A nanobody against a YciI family protein

The target is a YciI family protein from Pseudomonadota, or possibly one domain of it: MFVVNLSYKKPISEIEKQIEAHRAFLDIYYKGGYFLASGAKNPRNGSIILVNSKIKRDTLEKILLEDPFSIEGIADYEIIEFVPSKYAAILADSI

The binder is a nanobody of 113 residues, which starts as: QVQLQESGGGLVQAGGSLRLSCAASGNTISNKLMGWYRQAPGKEREFVAAILFSGIKVYADSVKGRFTISRDNAKNTVYLQMNSLKPEDTAVYYCASITRGYWGQGTQVTVSS

The two are predicted to dock like this:
Amino acid sequence: MFVVNLSYKKPISEIEKQIEAHRAFLDIYYKGGYFLASGAKNPRNGSIILVNSKIKRDTLEKILLEDPFSIEGIADYEIIEFVPSKYAAILADSI
Amino acid sequence: QVQLQESGGGLVQAGGSLRLSCAASGNTISNKLMGWYRQAPGKEREFVAAILFSGIKVYADSVKGRFTISRDNAKNTVYLQMNSLKPEDTAVYYCASITRGYWGQGTQVTVSS
């Protein structure tokens, strides 16, 4: 599985210009069953994307380059890979 | 600005096949998230398929295994190969540049039983 940590490099006004395009990008990967959850961090200096194990790391790197936030230089991306050793039963088919 | 034009729709019997084409002009699609949506009368537009710059393909569950999206960057064209067609596939099919919000005019697909 992966945690993708986005750290914003631009002010909220620039993020808002791209937010609809960013959401459209996320929706495709939700529909594909690759992205499990995403949301703003608290404090809101970035966001998190939770990604299942169906995508390999090098493929995920290529996918993230197509995010409007990556294209427009709005965020830096950190990919944290881990193998879940414990998980809630509701997640069994997603991890 | 991008203009998208669909073609290849028509009337086909259940179990048949059609290939839709989406020709793009005014800009390249090689670095864009491209896809197909459809809308049946009285229903909301629904997602069908998408192809990413990386070559990853994503499908709605209702078409998975029957439809194949592809892209020809040299022709600036996206395709939707539709096999094992069902009456439920009857709709207007739209090509889209998803992240840029550009849509084609649509092409009618009618699947008779």

The site is a largely helical surface of the target, where Phe25, Ile28, Tyr29, Ile63 and Pro68 offer nonpolar and aromatic contacts alongside the polar Lys31, Thr59 and Glu66. The nanobody meets it with all three CDR loops and its framework residue Phe47. All structures and binding effects here come from calculation rather than experiment. Residues are numbered sequentially along each chain, without an antibody numbering scheme. Mutations are always in the binder, and each candidate is built on and compared with the parent sequence, the best design up to that point.

The first candidate is Ser54Tyr + Val58Gln + Thr99Val. In CDR2, Ser54 makes a backbone hydrogen bond to target Glu66 and Val58 rests on target Ile28, while Thr99 in CDR3 meets target Phe25 and Pro68. Predicted binding is greatly reduced. The model finds no reliable placement for the nanobody, so the loss cannot be traced to any one mutation.

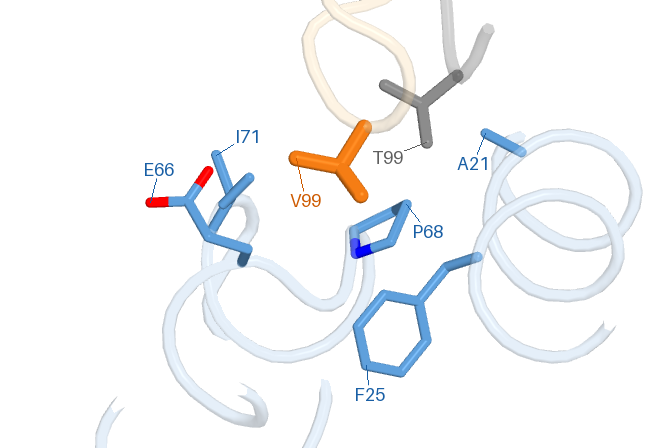
Thr99Val near target Phe25, Glu66 and Pro68, with the old side chain in gray, the new one in orange and target residues in blue. Here and below, any dashes link polar atoms that lie close in one sampled model; some don't hold up in repeat predictions, and the text doesn't count them.

Leu52Lys + Phe53His + Thr99Tyr again alters Thr99, along with Leu52, which lies against target Tyr29, Ile63 and Glu66, and Phe53, which rests on that glutamate. This candidate ranks far worse, and its position on the target is uncertain. A charge beside the nonpolar target Ile63 could be costly, as could a large ring at binder position 99.

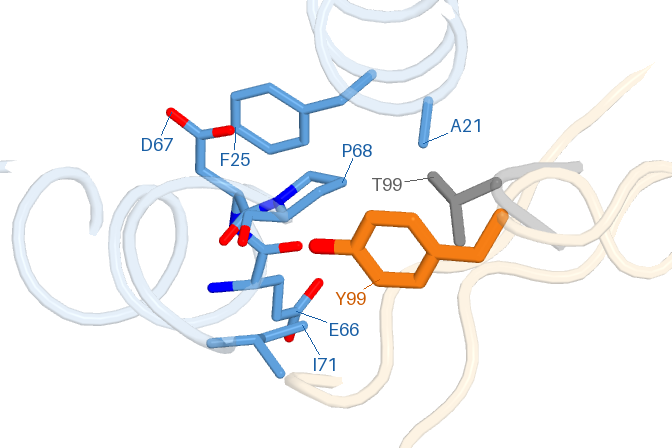
Thr99Tyr laid onto the parent's pose, near target Phe25, Glu66 and Pro68.

Leu33Asp + Phe53Ile replaces the CDR1 leucine that touches target Ile28 and the ring that covers target Glu66. The calculation disfavors the pair and yields no dependable complex. Aspartate is the likelier culprit, since it would bring a negative charge to a nonpolar patch near an acidic residue.

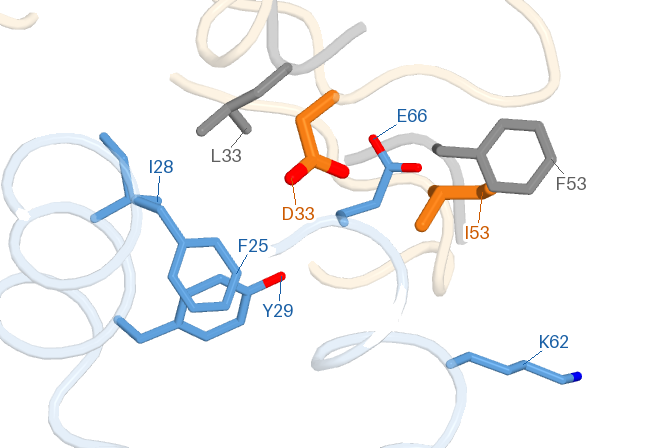
Leu33Asp + Phe53Ile beside target Phe25, Ile28 and Glu66.

In Leu52Phe + Ser54Asn, both mutations fall in CDR2, at the leucine lying on target Tyr29, Ile63 and Glu66 and the serine bonded to Glu66. Predicted binding is weaker, with no well-defined arrangement to inspect. Both replacements are larger and may crowd the loop.

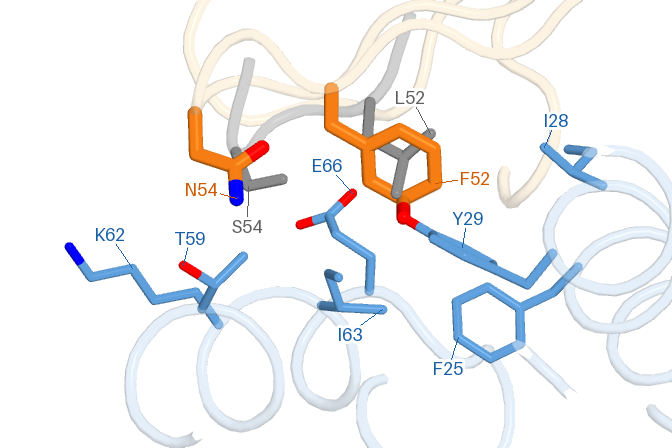
Leu52Phe + Ser54Asn with target Tyr29, Lys62, Ile63 and Glu66.

Ala50Pro + Ser54Arg + Thr99Leu changes Ala50, which touches target Ile28, together with the serine at target Glu66 and the threonine at target Phe25 and Pro68. The combination is predicted to diminish binding sharply, and the pose is unresolved. Proline may distort the strand leading into CDR2, although the added bulk elsewhere could also matter. The starting design remains the parent sequence.

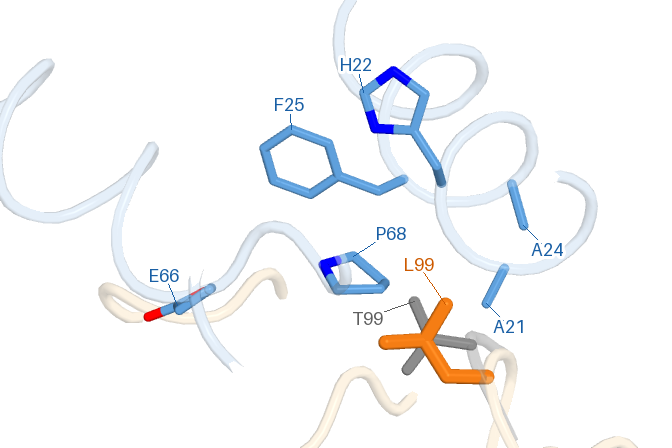
Thr99Leu laid onto the parent's pose, near target Ala24, Phe25 and Pro68.

Asn31Thr + Leu33Val + Phe53Ile combines a CDR1 position that has no steady target contact with the residues resting on target Ile28 and Glu66, respectively. Predicted binding is improved, and this becomes the parent sequence. Thr31 still has no lasting contact, and Val33 only grazes target Ile28 and Glu66. Ile53 keeps the packing on that glutamate and adds a backbone hydrogen bond to it. Elsewhere, binder Val58 gains target Tyr29 and Tyr34, and binder Lys64 bonds to the backbone of target Gly32. The nanobody may simply sit better, but no single mutation can be credited.

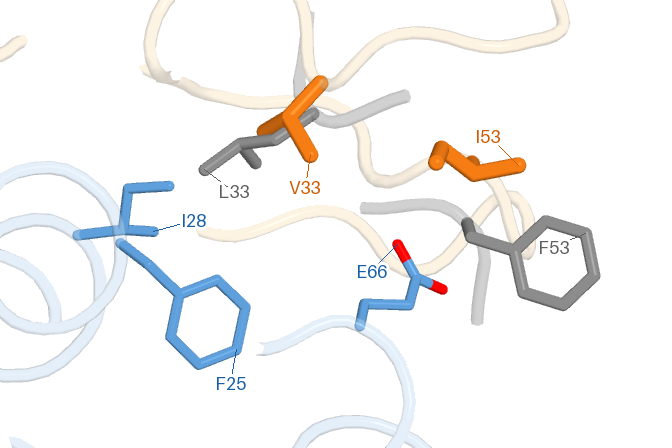
Leu33Val + Phe53Ile next to target Phe25, Ile28 and Glu66.

Leu52Ile swaps the residue on target Tyr29, Ile63 and Glu66 for its isomer. The candidate ranks worse. Ile52 keeps Ile63 and Glu66 but loses Tyr29. Although binder Ile56 gains target Thr59, binder Phe47 and Ala50 leave target Ile28, and binder Ile53 loses its backbone bond. Branching nearer the main chain appears to disturb the fit well beyond the mutated residue.

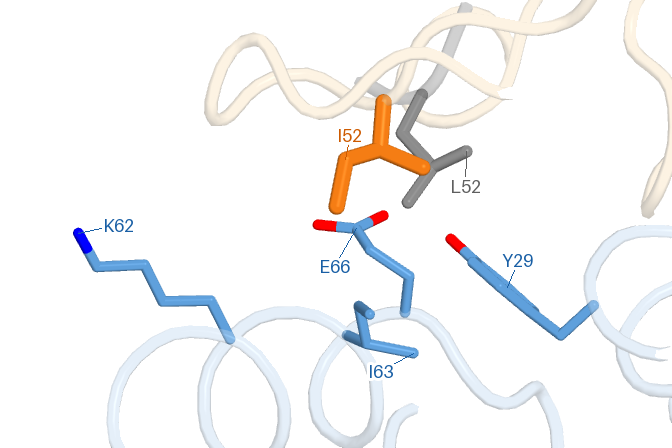
Leu52Ile among target Tyr29, Ile63 and Glu66.

Ser54Asn, now on its own, replaces a serine that in this parent bonds to target Glu66 through both backbone and side chain. Predicted binding is reduced. Asn54 loses these bonds and merely brushes target Tyr34, Thr59 and Ile63. The backbone bond from binder Ile53 also goes, as do contacts of binder Val58 with target Tyr34 and binder Ile98 with target Ala24. The longer amide probably cannot reproduce the serine's close fit.

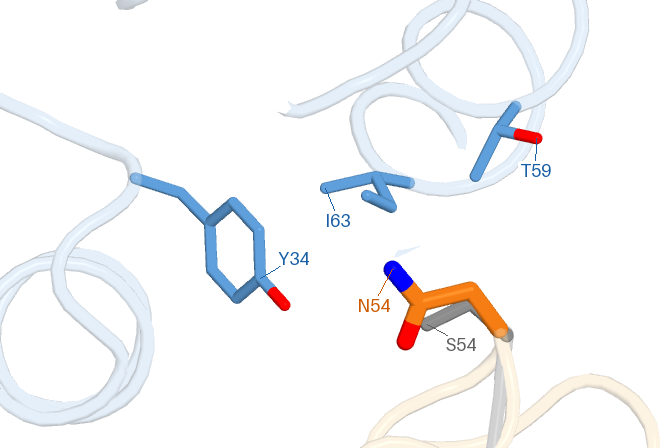
Ser54Asn, with the old binder laid onto the new pose, near target Tyr34, Thr59 and Ile63.

Leu52Phe alone puts a ring in place of the leucine against target Tyr29, Ile63 and Glu66. It is disfavored by the calculation, which no longer places the nanobody with certainty. A rigid ring may not fit where leucine does, and either half of the earlier Leu52Phe + Ser54Asn pair could account for that pair's result.

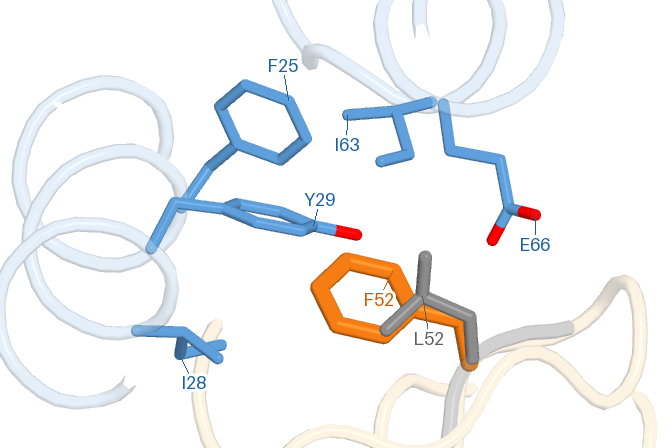
Leu52Phe with target Ile28, Tyr29, Ile63 and Glu66.

Leu52Gly removes the same side chain, with its contacts to target Tyr29, Ile63 and Glu66, altogether. Predicted binding is stronger, and the mutation is carried forward. Gly52 hardly touches Tyr29 and Glu66, and the nanobody shifts on the target. Binder Val33 now packs against target Glu66, binder Ser54 against target Lys62, and binder Ile56 against target Tyr34. In exchange, Ser54 gives up its side-chain hydrogen bond, and binder Val58 leaves target Tyr29 and Tyr34. Leucine evidently suits the earlier pose better than isoleucine or phenylalanine does, while glycine seems to allow a different and more favorable one.

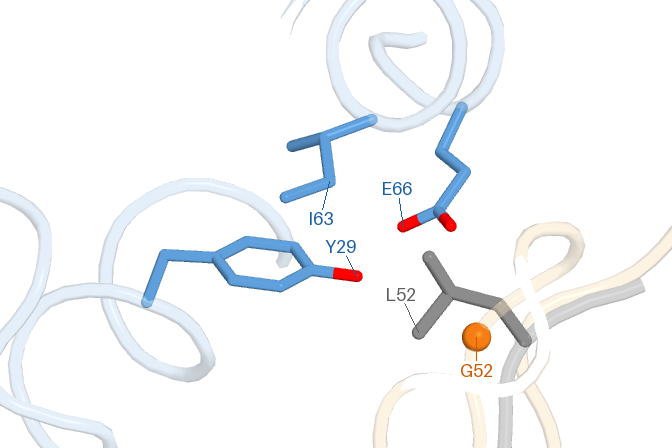
Leu52Gly facing target Tyr29, Ile63 and Glu66.

Gly52Ala adds a methyl group where the glycine only skims target Tyr29 and Glu66. It ranks far worse. Ala52 does pack against Tyr29, so the contacts do not explain the loss. The shifted pose may need the empty space, or a backbone conformation that glycine adopts most easily.

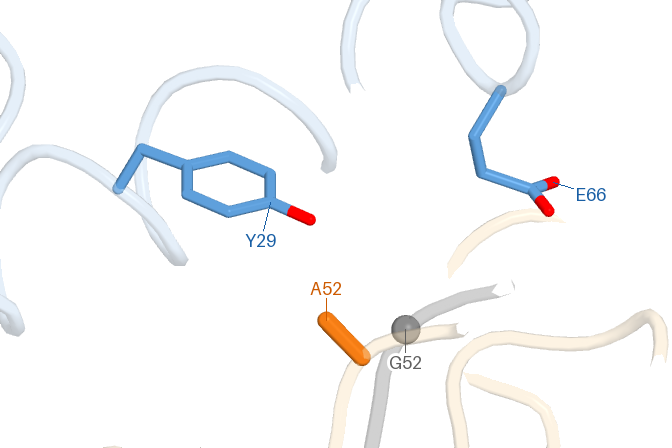
Gly52Ala beside target Tyr29 and Glu66.

Ser54Arg + Val58Gly alters the serine now lying on target Lys62 and the valine now lying on target Lys31 and Gly32. Predicted binding is much weaker, and no trustworthy pose emerges. Arginine would put a positive charge beside a lysine and glycine would remove a packing surface; either could be responsible.

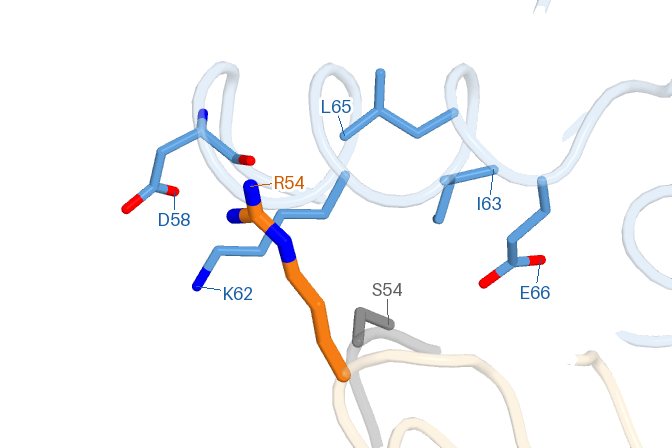
Ser54Arg laid onto the parent's pose, near target Lys62, Leu65 and Glu66.

Ser54Gly + Ile56Met changes the binder's contacts with target Lys62 and Tyr34, respectively. The calculation strongly disfavors it and leaves the docking in doubt. Both replacements are more flexible and might loosen CDR2, but their effects cannot be separated.

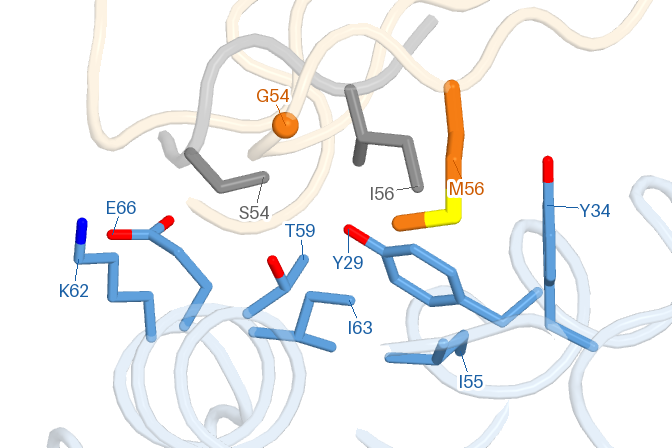
Ser54Gly + Ile56Met near target Tyr34, Thr59, Lys62 and Glu66.

Val33Leu returns to the starting residue at a position where valine touches target Ile28 and Glu66. Predicted binding is greatly improved, giving a new parent sequence. Leu33 keeps both contacts and also reaches target Phe25, while binder Ile53 picks up target Leu65. The longer side chain probably fills nonpolar space that valine leaves open. Valine's presence in an earlier improved combination was thus no proof that it was the best residue here.

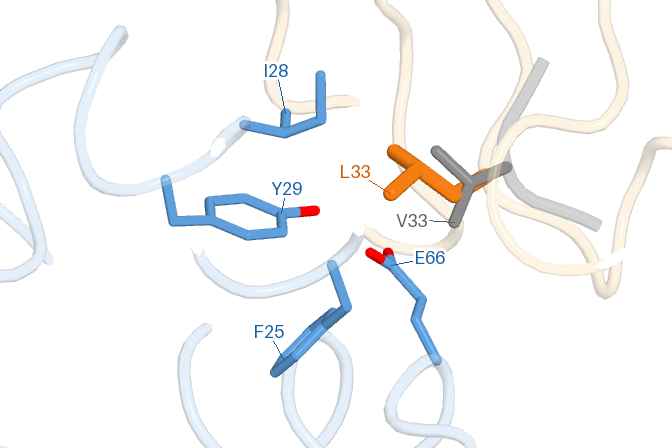
Val33Leu among target Phe25, Ile28, Tyr29 and Glu66.

Gly52Tyr + Ile98Val changes the glycine near target Tyr29 and Glu66 and the CDR3 isoleucine that rests on target Ile28. This candidate ranks much worse and has no credible pose. Since even alanine is poorly tolerated in place of Gly52, tyrosine is the more probable cause, though valine is not tested separately.

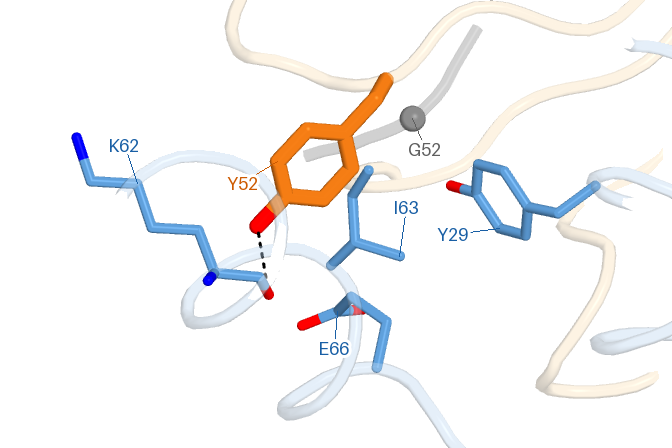
Gly52Tyr with target Tyr29, Lys62, Ile63 and Glu66.

Ile53Thr + Thr99Ser involves the isoleucine that packs on target Leu65 and Glu66, with a backbone bond to the latter, and the threonine on target Phe25 and Pro68. The pair is predicted to boost binding and is retained. Thr53 keeps the packing and backbone bond at Glu66 and adds a side-chain hydrogen bond to it, while Ser99 trades the threonine's packing for a bond to the backbone of the same glutamate. Binder Lys32, Leu33 and Ile98 gain target Ile71, Tyr29 and Ala24, respectively, and binder Ile56 loses target Thr59. Holding the glutamate from two loops plausibly explains the gain, though each mutation's share is unknown.

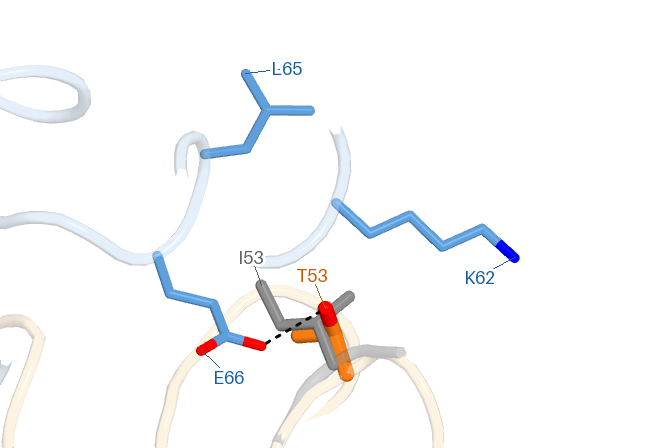
Ile53Thr beside target Lys62, Leu65 and Glu66.

Ile98Tyr replaces a side chain that now spans target Ala24, Phe25 and Ile28. Predicted binding is reduced. Tyr98 retains Ala24 and Ile28 but not Phe25. Binder Ser99 loses its hydrogen bond, and binder Lys32 and Arg100 both lose target Ile71, suggesting that the ring displaces CDR3.

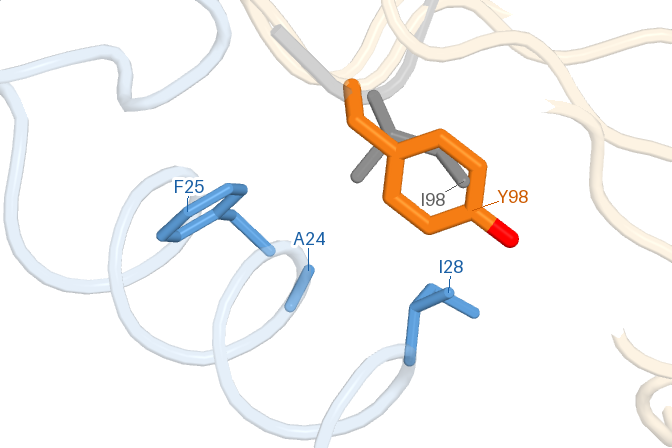
Ile98Tyr against target Ala24, Phe25 and Ile28.

Ile98Gln puts a polar amide in place of the isoleucine on target Ala24, Phe25 and Ile28. Predicted binding is far weaker. Gln98 touches only Ile28, and the same neighboring contacts disappear as with tyrosine. A compact hydrocarbon side chain here seems both to cover the patch and to position the loop.

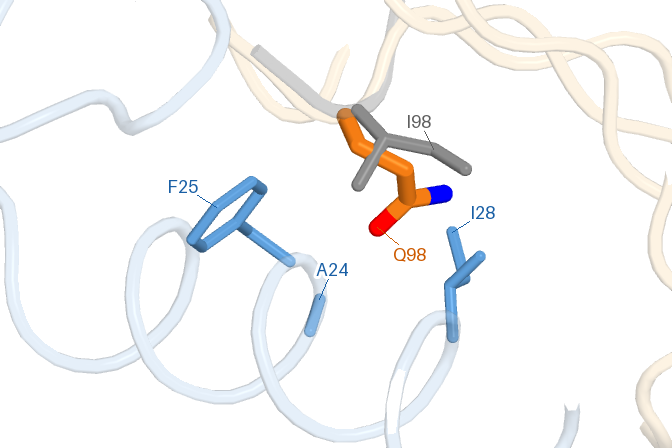
Ile98Gln against target Ala24, Phe25 and Ile28.

The best design overall is the Ile53Thr + Thr99Ser candidate, which differs from the start by Asn31Thr + Leu52Gly + Phe53Thr + Thr99Ser. It ranks far better than the starting design, and its interface is predicted with confidence. Its sequence is: QVQLQESGGGLVQAGGSLRLSCAASGNTISTKLMGWYRQAPGKEREFVAAIGTSGIKVYADSVKGRFTISRDNAKNTVYLQMNSLKPEDTAVYYCASISRGYWGQGTQVTVSS

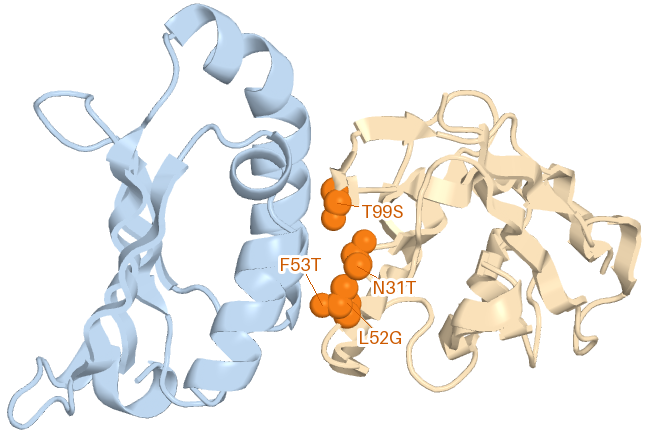
The final complex, with the target in pale blue, the binder in pale orange and side chains that differ from the start as orange spheres.

The predictions favor a binder that covers the target's nonpolar patch around Phe25 and Ile28 while supplying hydrogen bonds to target Glu66. Binder Leu33 and Ile98 provide well-fitting aliphatic side chains for the patch, supported by binder Phe47, Ala50 and Val58. Small hydroxyl-bearing residues at binder positions 53 and 99, favored as a pair, engage the glutamate's side chain and backbone. Glycine is preferred at binder position 52, apparently for the fit it permits. Around the rim, binder Ser54 meets target Lys62, binder Ile56 meets target Tyr34, and binder Lys32 and Arg100 lie against target Ile71.

In this pose, the calculations argue against even a methyl group at binder position 52, a shortening to valine at 33, and tyrosine or glutamine at 98. Every candidate that replaces binder Ser54 also ranks worse, though only asparagine is tested alone, and in the earlier pose. Charge at binder position 33, proline at 50 and larger residues at 99 appear only in disfavored combinations, so the case against them is less certain.